Client: The target is a C2 domain-containing protein, with this sequence: MFSLCYLPTAGRLTITMIKARNLKAMDITGASDPYVKVSLMCEGRRLKKRKTSTKRNTLNPLYNEAIVFDVPPENINQISLLIAVMDYDRVGHNEVIGVCRVGNEAESLGRDHWNEMLTYPRKPIAHWHPLMEVWANYYYY

The starting minibinder is: PVNLSDVLPDEYQPVLDRKQAEMAKMSPAERRRFFEVVRQAEAERAGGRRLTDRERVETLDRQLNRLSDPEFRAFLAQ

Predicted complex (target, then binder):
């Protein structure tokens, strides 16, 4: 669950990572150390990335953490956010638990939440988003 | 669709860049055959369990390295 809020006059895009629920365990121990990576995307290019704190040993993390991007109103229609829930591994490589996207070119709820944010500026609007398997959308051409 | 290079750790980027470059040189039929080879290698490694992202990238890297073998390229081109 996260909220979106856009302030057109300030050019301020805020995504507030509220919480996640029922995250997939990445190993047989049933433990994960989740954090959320948010990437500001423009026309297929990543301009910036930000992350939340890492929560330890939970599949139901509570964040309540705001991430702010400077996005002028003339650019907001070319912008999207890529949200990746990551499992932190202190020994090796971080694993992707799941992804979702919001923006004009997103599907279904990701597009609708983005459009709602633009229609009702200055108002934080929260929705639950399903996480998609990153390798489920993997294609070889 | 989500690009893996936008979500996976930066250390995997060289493998993902090489995959993109090699796929761009292939016909649609060659890409499908290469994808089947990668999927088969993943299945053999997994033995019924779920692979980690690291294991999937390593498997992909190994199959990309086979593209230097003329016999493997001939198999893909059939």

Consultant: All structures and binding changes here come from a computational model, not from measurement.

Client: The first round is R54H, in the binder's third helix. What happens?

Consultant: The model finds it more likely to bind, so it becomes the incumbent, the design that further mutations build on. Both residues lie against target H93 and make a backbone hydrogen bond to target E95. Histidine adds a hydrogen bond to H93, and its compact ring may suit that neighbour better. Elsewhere, binder P9 and F35 gain packing while V2 and Y12 lose some.

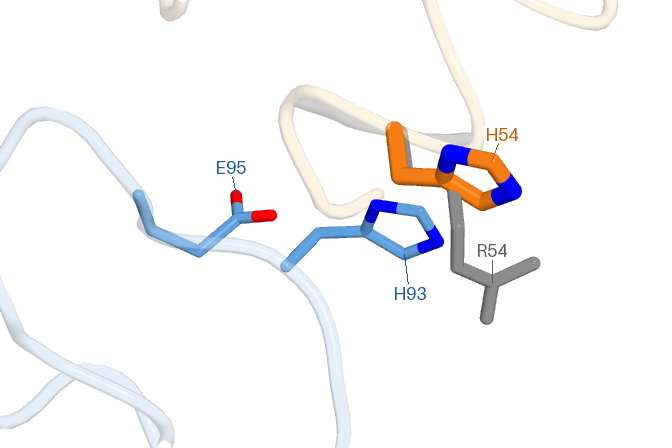
R54H beside target H93 and E95, with the old side chain gray, the new one orange and target residues blue. These views use one predicted model apiece and draw its polar contacts as dashes; some don't hold up in repeat predictions, and the text doesn't count them.

Client: What about F35E, in the second helix?

Consultant: Predicted binding is about the same, and the incumbent stays. Phenylalanine rests on Y138 and Y139 in the target's tyrosine-rich tail, whereas glutamate rests on Y140. A few other contacts go without evident cost, including binder E42's hydrogen bond to target Y139.

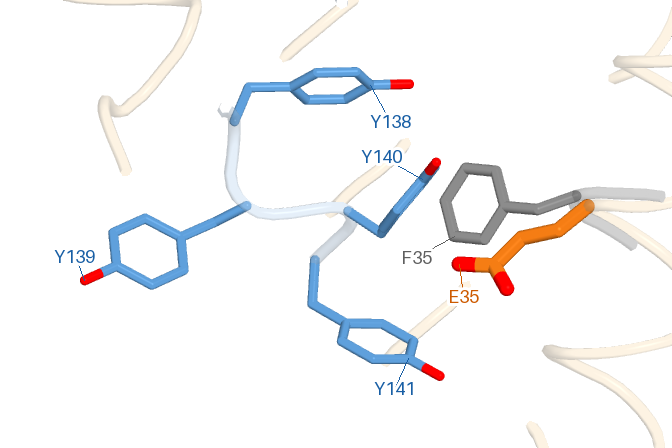
F35E with target Y138, Y139, Y140 and Y141.

Client: And F35Y?

Consultant: That is no more or less likely to bind, by the model. The ring, now carrying a hydroxyl, trades target Y138 and Y139 for Y141. The tail seems to offer several comparable resting places.

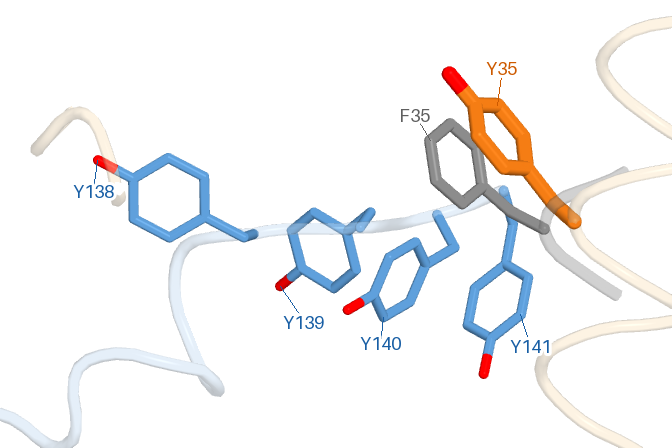
F35Y with target tyrosines Y138 through Y141.

Client: How does N3F fare, in the binder's opening loop?

Consultant: It comes out level in the prediction. Asparagine has no consistent partner, and phenylalanine only grazes target Y141, probably burying too little surface to matter.

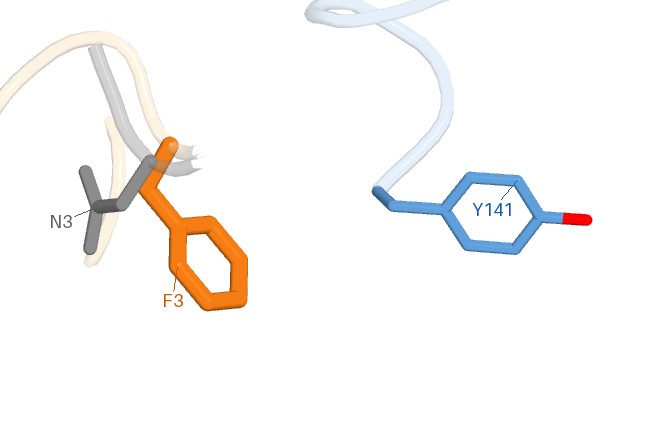
N3F near target Y141.

Client: Back at position 35, what does F35I do?

Consultant: The design becomes less likely to bind, by the model. Isoleucine gives up phenylalanine's contacts with target Y138 and Y139 and finds no steady replacement. Binder K19 and E42 also lose tail contacts, but they do so with F35E too. The likelier cause is that this branched side chain, unlike glutamate or tyrosine, fails to settle on the tail.

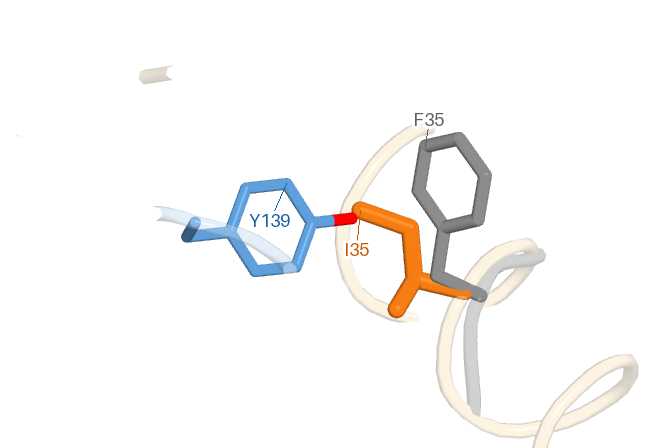
F35I near target Y139, with the old binder laid onto the new pose.

Client: What comes of R56N, in the third helix?

Consultant: The model rates it less likely to bind. Either residue touches target W135, but binder H54 loses its backbone hydrogen bond to target E95. Arginine's longer chain may help seat the helix so that this bond can form.

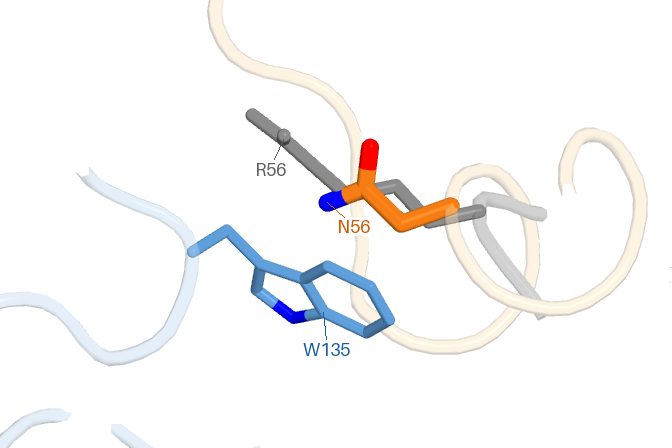
R56N with target W135.

Client: And K19L, in the first helix?

Consultant: The predicted chance of binding hardly moves. Lysine lies against target Y138, while leucine only brushes it. Binder F35 picks up target Y141, which might compensate.

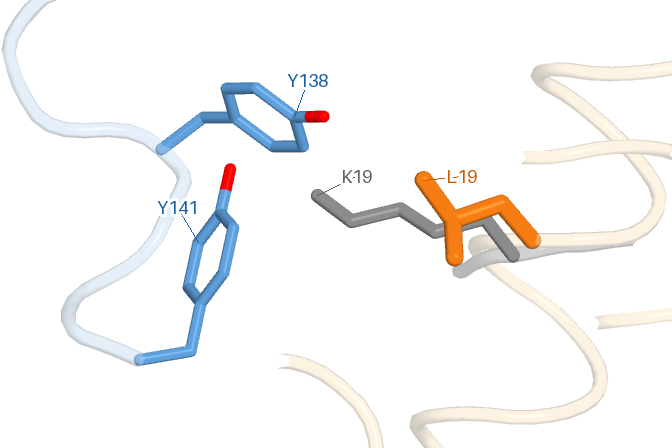
K19L with target Y138 and Y141.

Client: In the same helix, what about Y12Q?

Consultant: It is far less likely to bind, by the model. Tyrosine only skims target H93, yet with glutamine the binder cannot be placed reliably on the target. So light a contact doesn't explain the drop; perhaps the ring supports the binder's own fold.

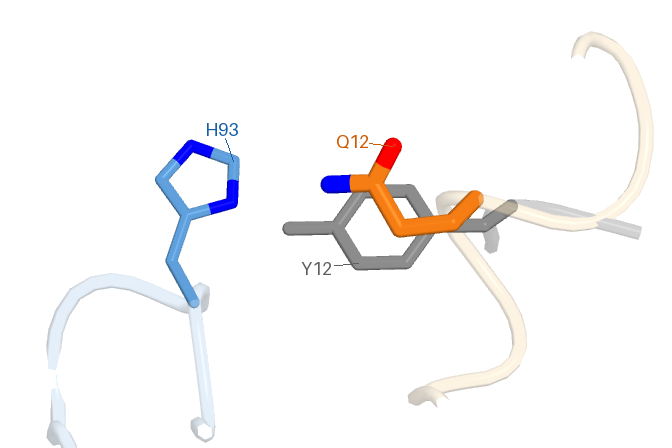
Y12Q near target H93.

Client: How about L8F, in the opening loop?

Consultant: The model judges binding much less likely. Leucine sits against target W135, and phenylalanine leaves no trustworthy bound arrangement. Both are hydrophobic, so I suspect the larger, rigid ring doesn't fit the space.

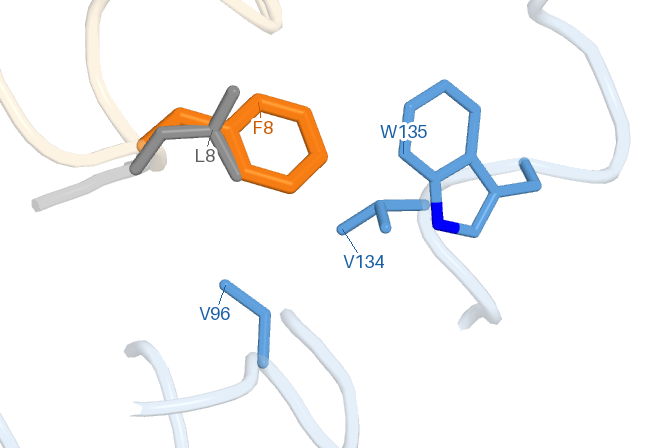
L8F with target V96, V134 and W135.

Client: What does R50K do, in the loop before the third helix?

Consultant: It makes no real difference to the prediction. Both residues put a positive charge near the target's positive K24. Lysine adds a salt bridge to target E133, but that brings no clear benefit, and the incumbent still carries only R54H.

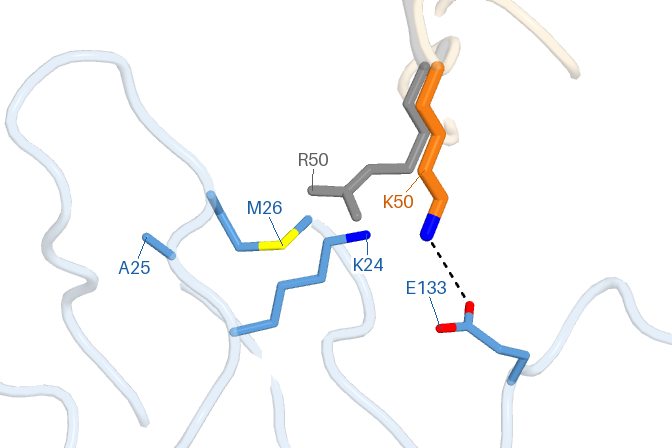
R50K with target K24, A25, M26 and E133.

Client: The next round is L16F, in the first helix.

Consultant: This one is more likely to bind, by the model, and becomes the incumbent. Leucine has no lasting target contact, while phenylalanine just reaches target W135. The ring may begin to cover that tryptophan, though such a faint contact is an incomplete explanation.

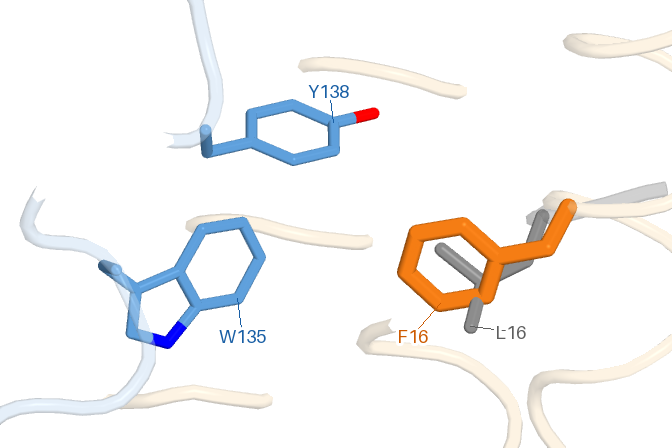
L16F with target W135 and Y138.

Client: And T52R, just ahead of the third helix?

Consultant: Binding is predicted to be less likely. Arginine keeps threonine's packing against target E95 and adds a salt bridge to it. However, among other shifts, binder H54 loses its backbone hydrogen bond to E95, as with R56N, and binder V7 swaps target V96 for A84. The charge pair may come at the expense of how the binder sits.

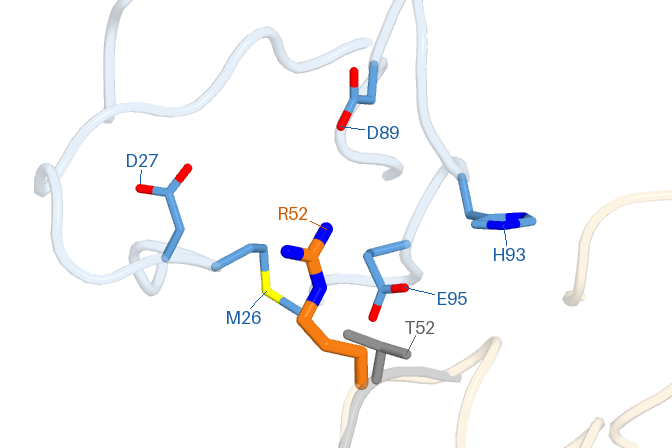
T52R with target M26, D27, D89, H93 and E95.

Client: What about the binder's M26L, in the loop after the first helix?

Consultant: The model sees essentially no change. Neither side chain keeps a contact with the target, which probably explains the indifference.

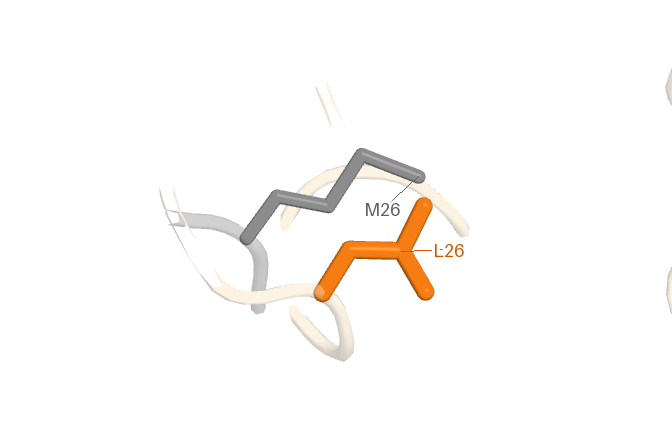
M26L, with no target residue close enough to be drawn.

Client: And P1E, at the binder's tip?

Consultant: It is about as likely to bind as the incumbent, by the model. Proline leans on target Y141, while glutamate barely reaches target R101. The opposite charges form no salt bridge.

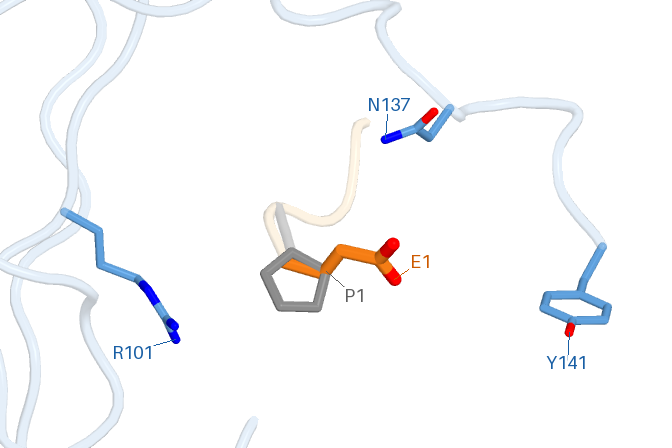
P1E with target R101, N137 and Y141.

Client: What happens with H54R, now that F16 is present?

Consultant: Restoring arginine makes the design less likely to bind, by the model. Both residues touch target H93 and keep the backbone hydrogen bond to target E95. Histidine shows no hydrogen bond to H93 in this incumbent, so that bond alone cannot explain its advantage. Shape or charge may matter, but the contacts don't settle it.

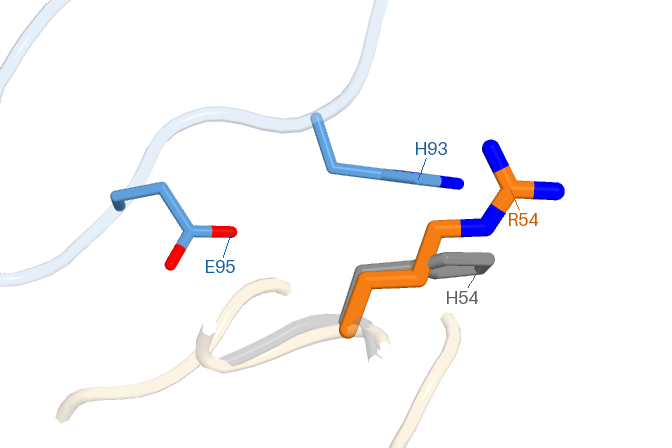
H54R with target H93 and E95.

Client: How does R39K do, in the second helix?

Consultant: The prediction is a tie. Lysine keeps the positive charge and lies more fully against target Y139 than arginine does, with no apparent reward.

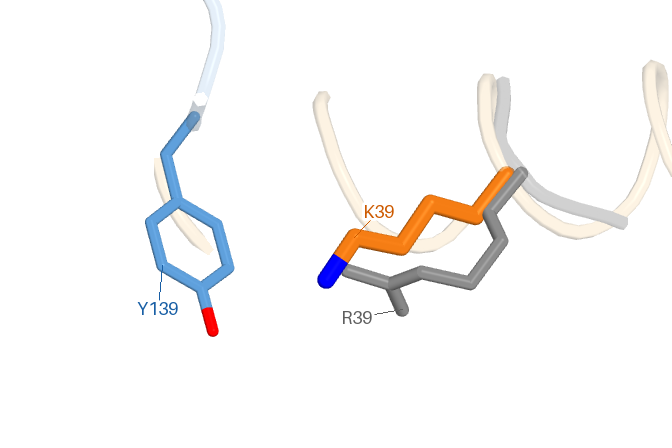
R39K with target Y139.

Client: What about L4T, in the opening loop?

Consultant: By the model it is more likely to bind, and it joins L16F/R54H in the incumbent. Leucine nestles against target V134, W135 and Y138. Threonine keeps the two aromatic contacts and hydrogen bonds to the backbone of V134, plausibly because it offers a hydroxyl as well as a methyl. Binder F16 also settles onto target W135 and binder V2 onto target R101, while binder D6 loses its backbone hydrogen bond to target R46.

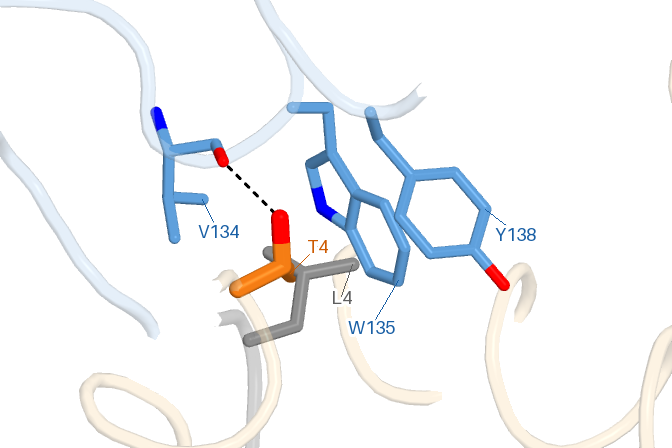
L4T with target V134, W135 and Y138.

Client: And R39M?

Consultant: Modelled binding stays roughly where it is, so the incumbent stands. Arginine has no steady contact in this design, whereas methionine rests on target Y139. Binder V2, D53 and L60 gain packing too, so extra contacts alone need not improve a prediction.

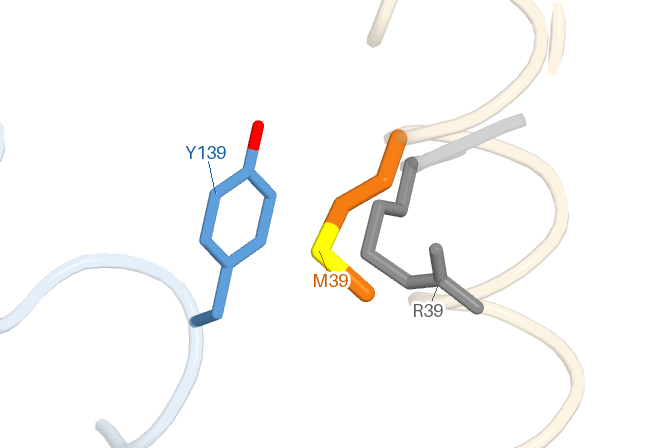
R39M with target Y139.

Client: Which design is best overall?

Consultant: L4T/L16F/R54H, which the model finds far more likely to bind than the start, with a confidently predicted interface. Its sequence is: PVNTSDVLPDEYQPVFDRKQAEMAKMSPAERRRFFEVVRQAEAERAGGRRLTDHERVETLDRQLNRLSDPEFRAFLAQ

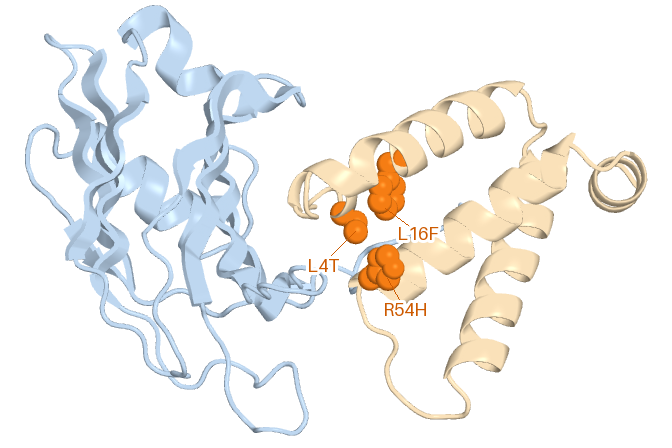
The whole final complex, with the target pale blue, the binder pale orange and the L4T/L16F/R54H side chains as orange spheres.

Client: So what does this target want from a binder?

Consultant: The predictions favor surrounding target W135, using binder T4, L8, F16, R56 and V57, plus a hydrogen bond from D53. They prefer a small hydrogen-bonding residue at position 4, leucine over phenylalanine at 8, an aromatic ring at 16 and long arginine over asparagine at 56.

Beside target H93 they favor histidine at binder position 54, with binder D53 and H54 both making backbone hydrogen bonds to target E95. Binder V7 fills a hydrophobic patch of target L82, V96, V99 and V134, and binder D10 pairs with target R46 and K49, though no round tests either. The target's tyrosine tail is more tolerant, apparently provided that binder position 35 still reaches it.

The predictions argue against a bulky ring at binder position 8, glutamine in place of Y12, isoleucine at 35, and mutations that cost the backbone bond between binder H54 and target E95, even when they add a salt bridge.